Student: The target is an acylphosphatase from Pseudoxanthomonas, possibly just one domain of it: MKTRPSQASVAPPNFHFFRVSLRLRTGWSDTVEARIRRARGLHLRFMHRREQAIVLGIDAPGEGRRELARLVRLMSCHPGVRAVRWEVVPTTADAFEPLA

The starting minibinder has 94 residues: SDDDDPNYIPLELEVILPIEEGEGDETEREQFAVFERLAREELRGPFRVRRRRRGRLFIYRATQRLRRPDVPAAFDRRWDVARRFKAEVERRRQ

Modelled complex:
């Protein structure tokens, strides 16, 4: 638990919140989740798991390009991942709501 | 290539924009044309673009099926599509 929210994640530029959607091979969701949780430098706002999908909400302070690129590379190389979608989401409050 | 080929993976970019006052079908068509042009300029190899509307949102998607080792470079090009697209939309909304 962080002791104080970072105000830097509020500021700025084009890409400060991302949604990443993964399609998974059946039976691989635990393994893929474990890999995501071991990845350093990710600030997960949420992770929603379904049988063949994981959706991540990611706060990316500053531009966030390097962190997101690393996640996309990790997931695209994972044998349990069949598709990767990266979503640029509007800055409004509605854009931060997790999928139902 | 193949839908379940383990060497290929769809990599998708989706840009989601709130619909602003006065924007409608013509705006959507113009934004989509910009999105498609930028994808053509930046992406390498075959790609597919689609547009849709959901509630008060315009949604633009670009999809490529890529060999897994090609994904890192493809991410960088897609990052540039998204960045340039948002910049052009903001310029036109001025």
């Amino acid at each position: 638990m962080k002791t104080r929210p970072s105000q830097a994640s509020v500021a700025p530029p084009n890409f400060h919140f991302f949604r990443v959607s993964l399609r998974l091979r059946t039976g691989w969701s635990d393994t893929v989740e474990a890999r995501i949780r071991r990845a350093r430098g990710l600030h997960l706002r949420f992770m929603h798991r379904r049988e063949q999908a994981i959706v991540l909400g990611i706060d990316a302070p500053g531009e966030g390009r390097r962190e997101l690129a690393r996640l996309v590379r990790l997931m695209s190389c994972h044998p349990g991942v069949r598709a990767v979608r990266w979503e640029v989401v509007p800055t409004t409050a509605d854009a931060f709501e997790p999928l139902a | 290539s193949d839908d379940d080929d383990p060497n290929y993976i769809p990599l998708e970019l989706e840009v989601i924009l709130p619909i602003e006052e006065g924007e409608g079908d013509e705006t959507e068509r113009e934004q989509f044309a910009v999105f498609e042009r930028l994808a053509r300029e930046e992406l390498r190899g075959p790609f597919r673009v689609r547009r849709r509307r959901r509630g008060r949102l315009f949604i633009y998607r670009a999809t490529q099926r890529l060999r897994r080792p090609d994904v890192p470079a493809a991410f960088d090009r897609r990052w540039d599509v998204a960045r340039r697209f948002k910049a052009e939309v903001e310029r036109r909304r001025q």

Where do they meet?

Tutor: The binder's first strand pairs with the target strand spanning Arg82 to Val88. Its second helix and the preceding loop face the target helix running from Arg65 to Cys77. All structures and outcomes here are computational, predicted by scoring modelled interfaces rather than measured. Residues are the binder's unless I assign them to the target.

Student: The first candidate swaps leucine 11 to phenylalanine and aspartate 76 to leucine. How does it fare?

Tutor: It scores above the starting design and becomes the baseline, with both swaps retained. On the pairing strand, Leu11 touches target Val84, while the larger Phe11 also reaches target Val72, plausibly filling hydrophobic space. On the helix, Leu76 trades a salt bridge with target Arg65 for simple contact. Neither swap can take sole credit.

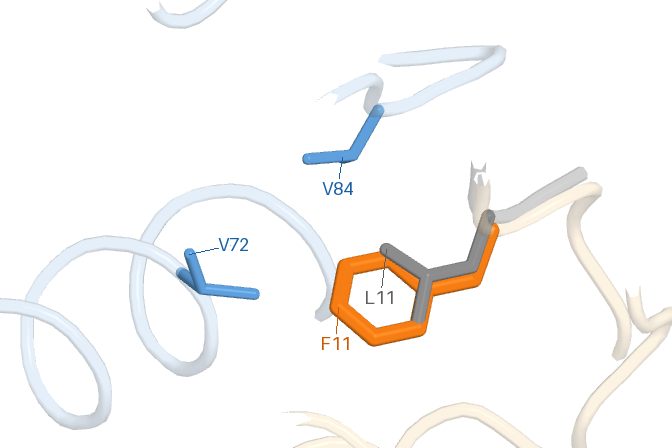
Leucine 11 to phenylalanine beside target Val72 and Val84, with the old side chain gray, the new one orange and target residues blue. These views use one predicted model apiece and draw its polar contacts as dashes; the description keeps to bonds found in a majority of the models.

Student: What about isoleucine 9 to tyrosine with phenylalanine 75 to tryptophan?

Tutor: The calculation strongly disfavors it, and yields no reliable complex. In the baseline, Ile9 rests against target Ser76 and Arg82, and Phe75 nestles among target Leu68, Ala69, Val72 and Trp86. Bulkier rings may not fit.

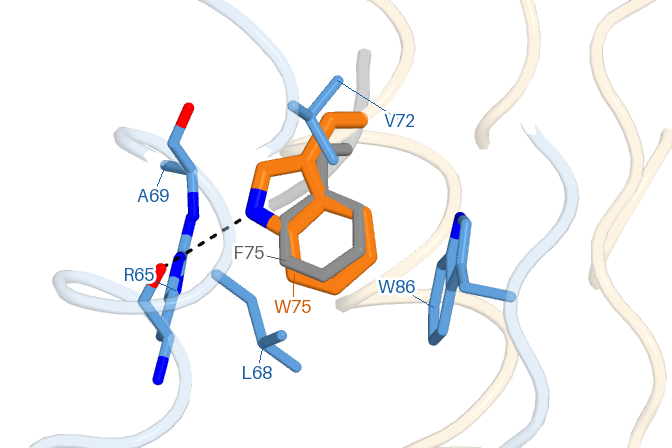
Phenylalanine 75 to tryptophan, with target Arg65, Leu68, Ala69, Val72 and Trp86.

Student: And glutamate 12 to arginine, arginine 68 to isoleucine and arginine 78 to isoleucine?

Tutor: That scores far below the baseline, with no dependable placement. Glu12 forms a salt bridge with target Arg85, which arginine would probably repel. From the loop, Arg68 hydrogen-bonds to the backbone of target Ser76 and Val81, something isoleucine's side chain cannot do. Arg78's contact with target Trp86 is also at stake.

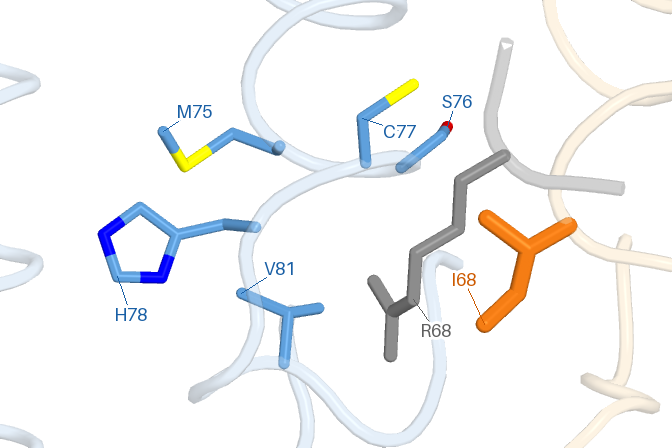
Arginine 68 to isoleucine, with target Met75 to His78 and Val81.

Student: Glutamate 14 to aspartate, together with phenylalanine 75 to leucine?

Tutor: We expect a much weaker binder. Asp14 keeps the strand's hydrogen bonds but no longer touches target Arg85, and Leu75 has the same neighbors as Phe75. Such modest differences hardly explain the drop, though leucine may fill the hollow less well.

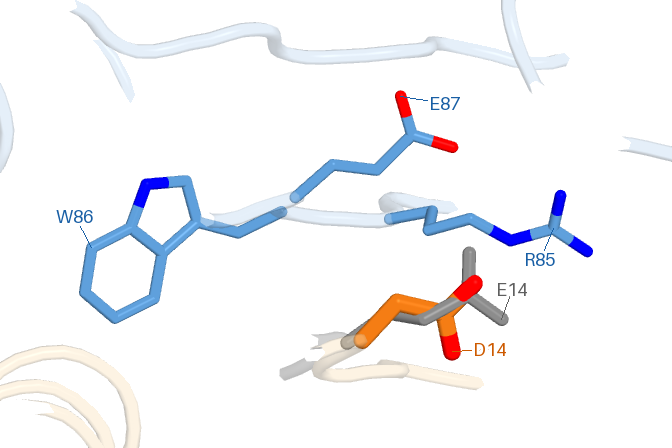
Glutamate 14 to aspartate, opposite target Arg85, Trp86 and Glu87.

Student: How about isoleucine 9 to threonine and arginine 68 to aspartate?

Tutor: It scores far lower, and its position on the target is uncertain. Threonine offers less hydrophobic surface than Ile9. Arg68 reaches the end of the target helix, where backbone oxygens typically welcome hydrogen-bond donors, so an acid seems poorly suited.

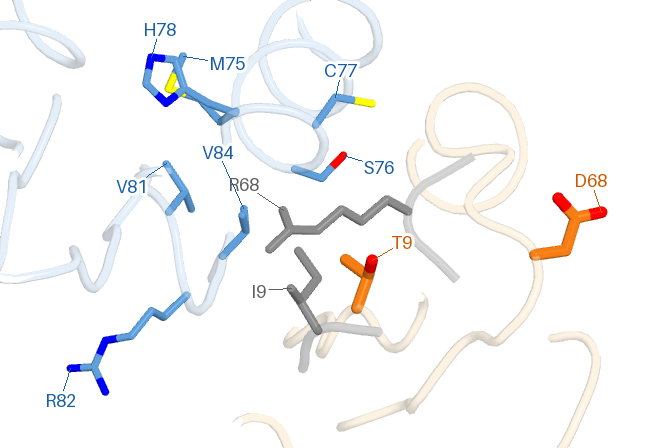
Arginine 68 to aspartate and isoleucine 9 to threonine, laid onto the earlier pose, near target Ser76, Val81 and Arg82.

Student: Next come tyrosine 8 to arginine, isoleucine 19 to valine and leucine 76 to aspartate.

Tutor: This one is favored by the calculation, and all three swaps enter the baseline. Asp76 restores the salt bridge with target Arg65, while positions 8 and 19 have no lasting target contact before or after. The recovered charge pair is the likeliest explanation, which hints that Phe11 drove the earlier gain.

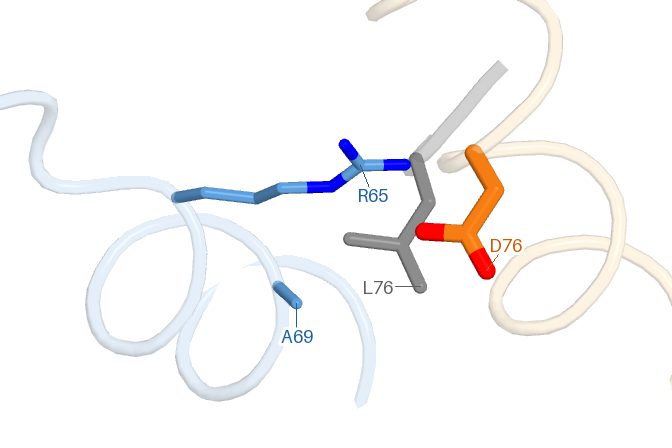
Leucine 76 to aspartate, with target Arg65 and Ala69.

Student: Isoleucine 9 to tyrosine, leucine 17 to valine and proline 72 to threonine?

Tutor: The score falls far below the baseline. Tyr9 keeps target Ser76 but loses target Arg82. Thr72 only grazes target Arg73, which proline sat against, and position 17 stays marginal. Both candidates with Tyr9 fare badly, so it is a suspect, though never tested alone.

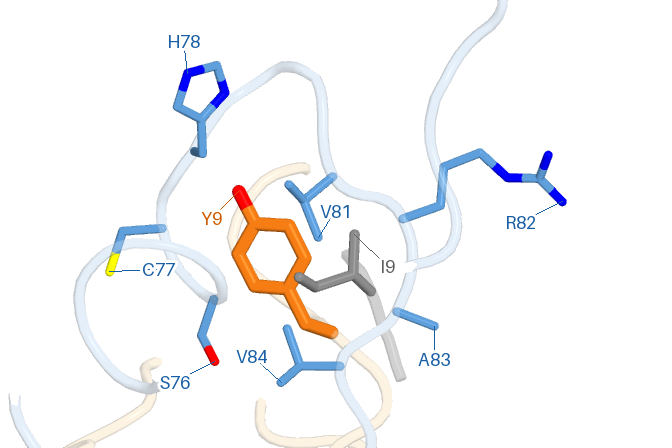
Isoleucine 9 to tyrosine, with target Ser76 to His78 and Val81 to Val84.

Student: What if arginine 68 and proline 72 both go to glutamate?

Tutor: It is heavily disfavored, and no trustworthy arrangement emerges. Glu72 might seem a good match for its neighbor, target Arg73, but it removes a rigid proline. Glu68 cannot donate Arg68's hydrogen bonds, a loss shared with isoleucine and aspartate there.

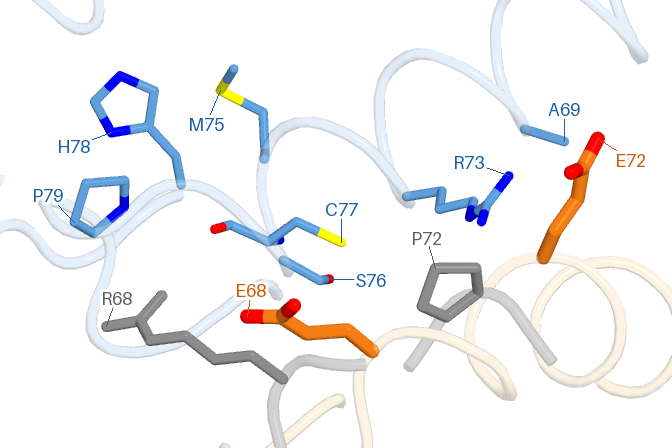
Arginine 68 and proline 72 to glutamate, near target Arg73, Ser76 and His78.

Student: Take glutamate 12 to glutamine, valine 15 to isoleucine and arginine 54 to lysine.

Tutor: A weaker binder is expected. Gln12 preserves the strand pairing but, being neutral, loses the salt bridge to target Arg85. Ile15 still meets target Val88, while Lys54 gives up arginine's contact with target Leu99. The lost charge may contribute.

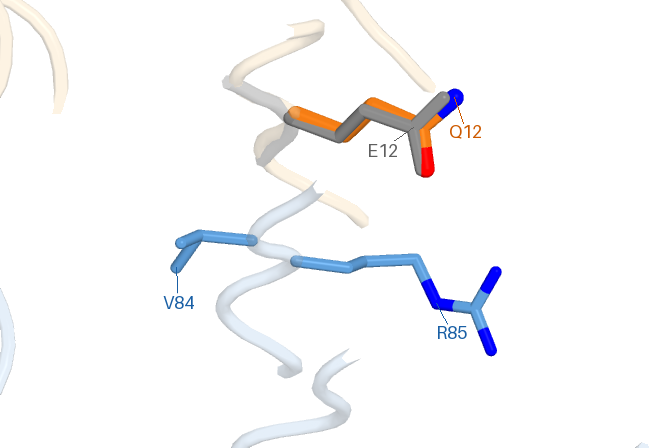
Glutamate 12 to glutamine, with target Val84 and Arg85.

Student: And glutamate 12 to aspartate with leucine 13 to valine?

Tutor: It scores below the baseline. Asp12 still bridges to target Arg85, and Val13 still touches target Trp86, but Val15 loses target Val88. Shorter side chains may fit less snugly, so keeping the charge is no guarantee.

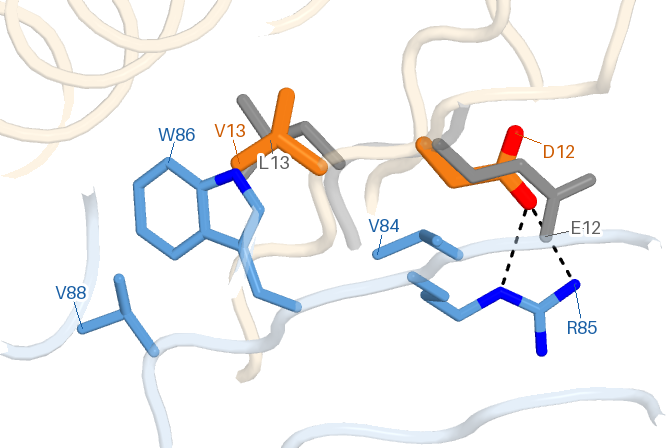
Glutamate 12 to aspartate and leucine 13 to valine, with target Val84 to Trp86 and Val88.

Student: What does the calculation make of proline 10 to isoleucine and valine 71 to glutamine?

Tutor: It favors them, and both join the baseline. Proline lacks a backbone NH. Ile10 has one, and adds a backbone hydrogen bond with target Arg82 while keeping the one with target Val84. Gln71 gives up valine's contact with target Ser76 and just brushes target Arg73. Extended strand pairing is the more plausible cause, though the swaps are not separated.

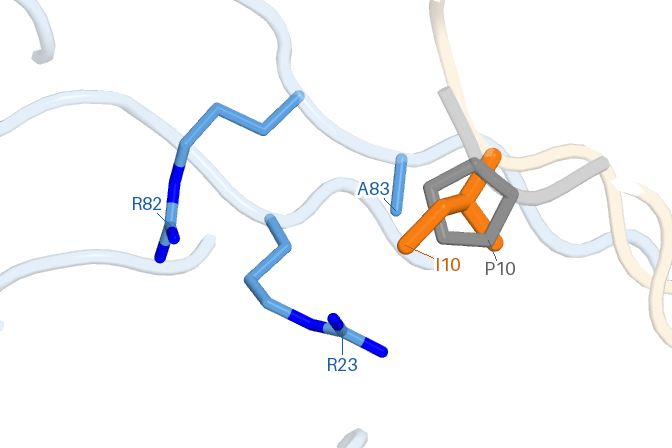
Proline 10 to isoleucine, with target Arg23, Arg82 and Ala83.

Student: Then isoleucine 9 to proline and isoleucine 10 to valine?

Tutor: The score is essentially unchanged, so the baseline stays. Pro9 still touches target Ser76 and Arg82, though it loses target Val81. Val10 keeps isoleucine's backbone bonds, suggesting that the pairing matters more than the exact side chain.

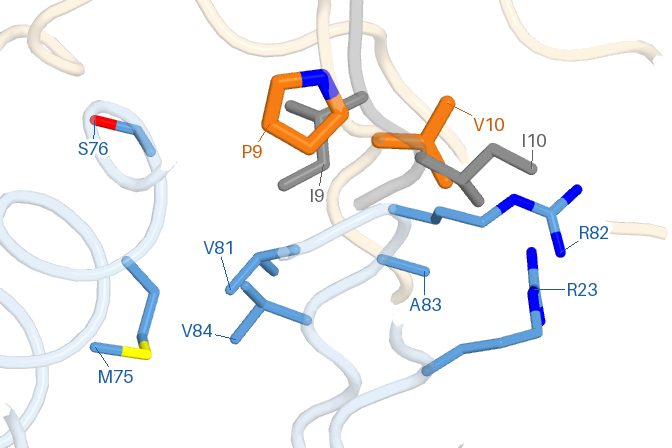
Isoleucine 9 to proline and isoleucine 10 to valine, with target Ser76 and Val81 to Val84.

Student: Glutamate 12 to alanine, plus aspartate 80 to glutamate?

Tutor: That is disfavored. Ala12 remains paired with the target strand but cannot form the salt bridge to target Arg85. Position 80 merely goes from skimming target Arg65 to no stable contact, so suspicion falls mainly on alanine.

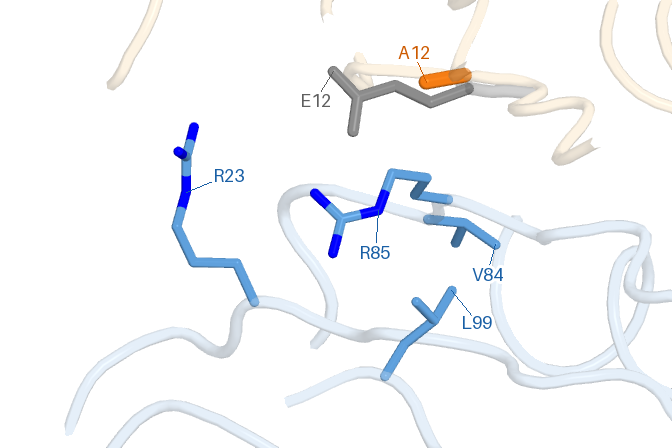
Glutamate 12 to alanine, with target Arg23, Val84, Arg85 and Leu99.

Student: How do isoleucine 9 to aspartate, arginine 78 to tryptophan and tryptophan 79 to glutamine compare?

Tutor: They score far below the baseline, without a credible bound structure. Trp79 spreads across target Phe18, Glu63, Arg65, Leu68 and Trp86, a surface glutamine is unlikely to cover. Asp9 also puts charge in a hydrophobic residue's place, and Trp78 adds bulk at a marginal position.

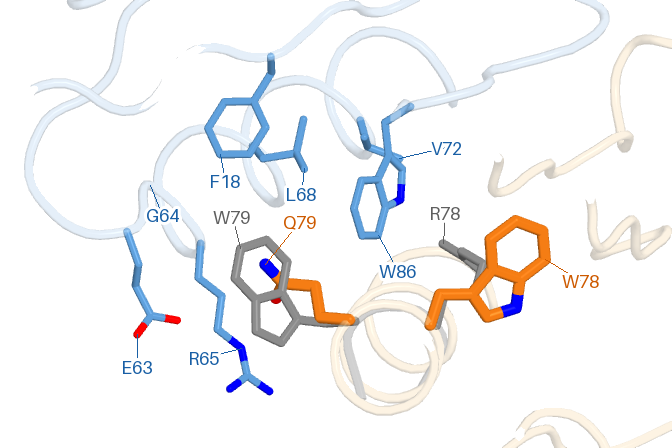
Tryptophan 79 to glutamine and arginine 78 to tryptophan, laid onto the earlier pose, near target Phe18, Arg65, Leu68 and Trp86.

Student: Consider glutamate 14 to proline and aspartate 76 to histidine.

Tutor: Much weaker binding is expected. Pro14 loses the backbone hydrogen bonds to target Trp86 and Val88, and Ile16 loses its own to target Val88, so that end of the pairing appears to unzip. His76 also replaces the salt bridge to target Arg65 with hydrogen bonding, although Asp80 picks up a bridge.

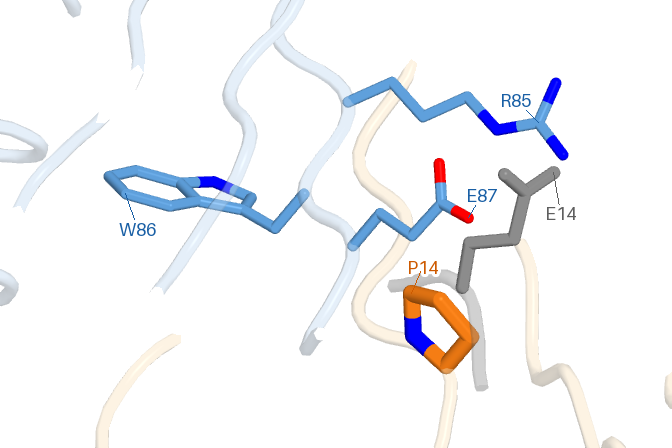
Glutamate 14 to proline, with target Arg85, Trp86 and Glu87.

Student: What about glutamate 12 to leucine, alanine 82 to leucine and arginine 83 to glutamine?

Tutor: The calculation strongly disfavors that set. Leu12 touches target Arg85 without the salt bridge. On the helix, Leu82 reaches beyond target Trp86 to target Val88, which Val15 loses, perhaps through crowding. Position 83 has no regular target contact either way.

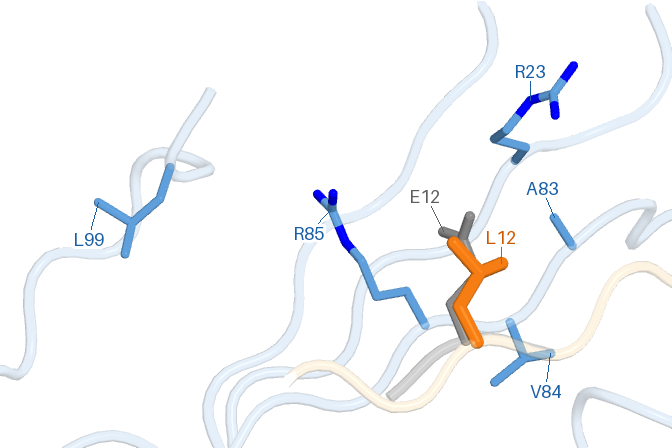
Glutamate 12 to leucine, with target Arg23, Ala83 to Arg85 and Leu99.

Student: Proline 69 to histidine, aspartate 70 to glutamine and aspartate 80 to methionine?

Tutor: It scores lower. Pro69 lies against target Arg73 and Cys77, and Asp70 makes hydrogen bonds involving backbone with target Arg73 and Ser76. None of the replacements holds a lasting contact, suggesting that the loop's shape matters.

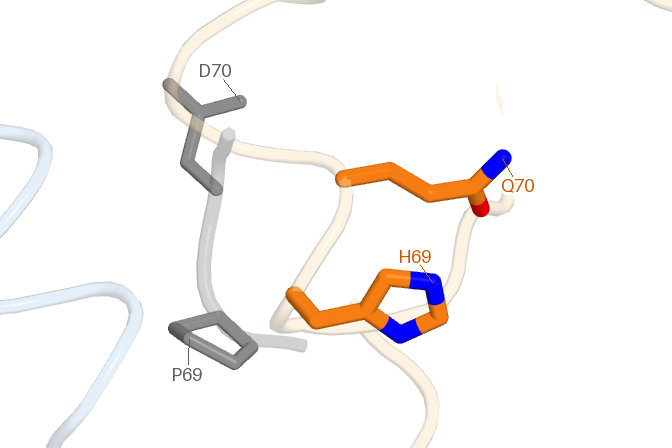
Aspartate 70 to glutamine and proline 69 to histidine, with the old binder laid onto the new pose and no target residue close enough to draw.

Student: And glutamate 12 to arginine, aspartate 70 to glutamine and glutamine 71 to leucine?

Tutor: This is expected to be a far weaker binder. Arg12 puts positive charge beside target Arg85, probably turning attraction into repulsion, and Gln70 again loses aspartate's contacts. Leu71 gains contact with target Ser76, apparently too little to compensate.

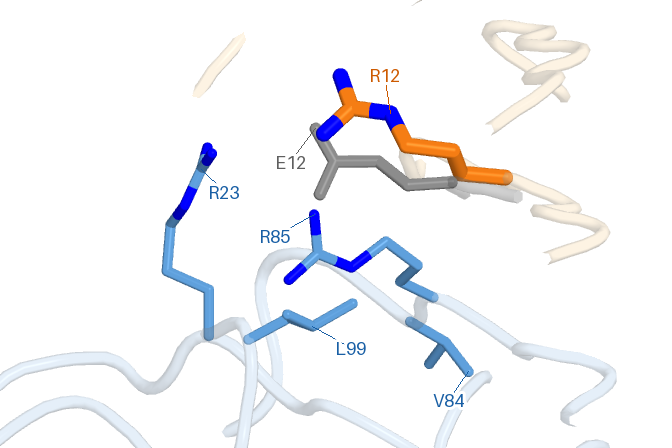
Glutamate 12 to arginine, with target Arg23, Val84, Arg85 and Leu99.

Student: What happens with leucine 13 to isoleucine and arginine 61 to aspartate?

Tutor: It scores far below the baseline. Ile13 keeps target Trp86 and adds target Val88. Asp61, on the third strand, removes a like charge near target Arg85 but forms no salt bridge, and loses arginine's contact. The contacts explain this poorly; the binder's own sheet may be disturbed.

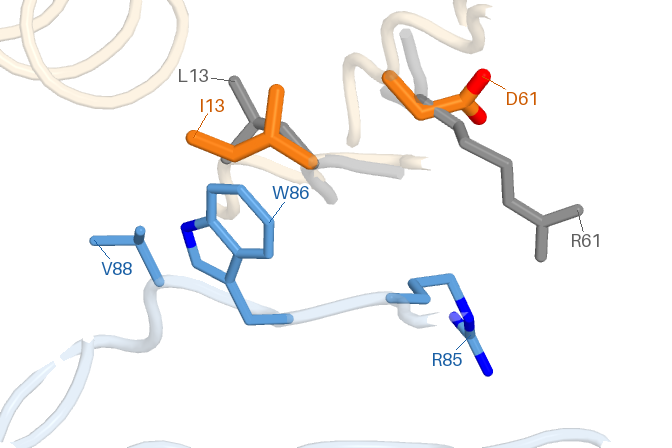
Leucine 13 to isoleucine and arginine 61 to aspartate, with target Arg85, Trp86 and Val88.

Student: Which design is best overall?

Tutor: The current baseline, which scores far above the start and has a confidently modelled interface. Its changes are Arg8, Ile10, Phe11, Val19 and Gln71: SDDDDPNRIIFELEVILPVEEGEGDETEREQFAVFERLAREELRGPFRVRRRRRGRLFIYRATQRLRRPDQPAAFDRRWDVARRFKAEVERRRQ

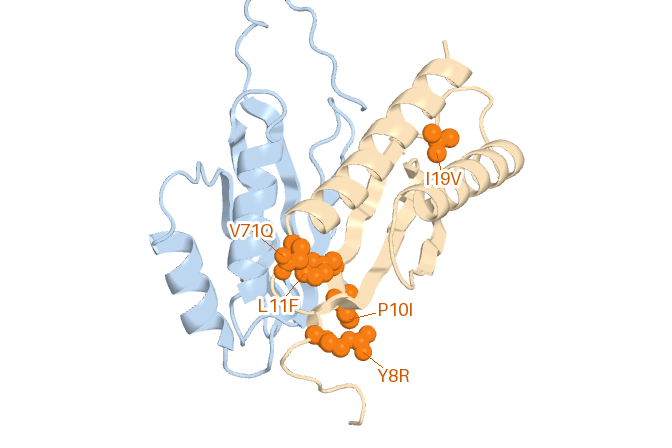
The final complex, target pale blue and binder pale orange, with side chains that differ from the start as orange spheres.

Student: So what does this target want from a binder?

Tutor: The predictions favor continuous strand pairing from position 10 to 16, with isoleucine or valine at 10 and no proline at 10 or 14. They favor isoleucine or proline at 9, and aromatic Phe11, Phe75 and Trp79 over the hydrophobic surface around target Val72, Leu68 and Trp86. They also favor Glu12 facing target Arg85, Asp76 facing target Arg65, and a loop that keeps Arg68 as a hydrogen-bond donor alongside Pro69 and Asp70.

They argue against replacing Glu12 or Arg68, resizing Phe75, shrinking Trp79, or assuming that like charges such as Arg61 and target Arg85 need fixing. Since the swaps come in groups, each single-residue lesson remains an inference.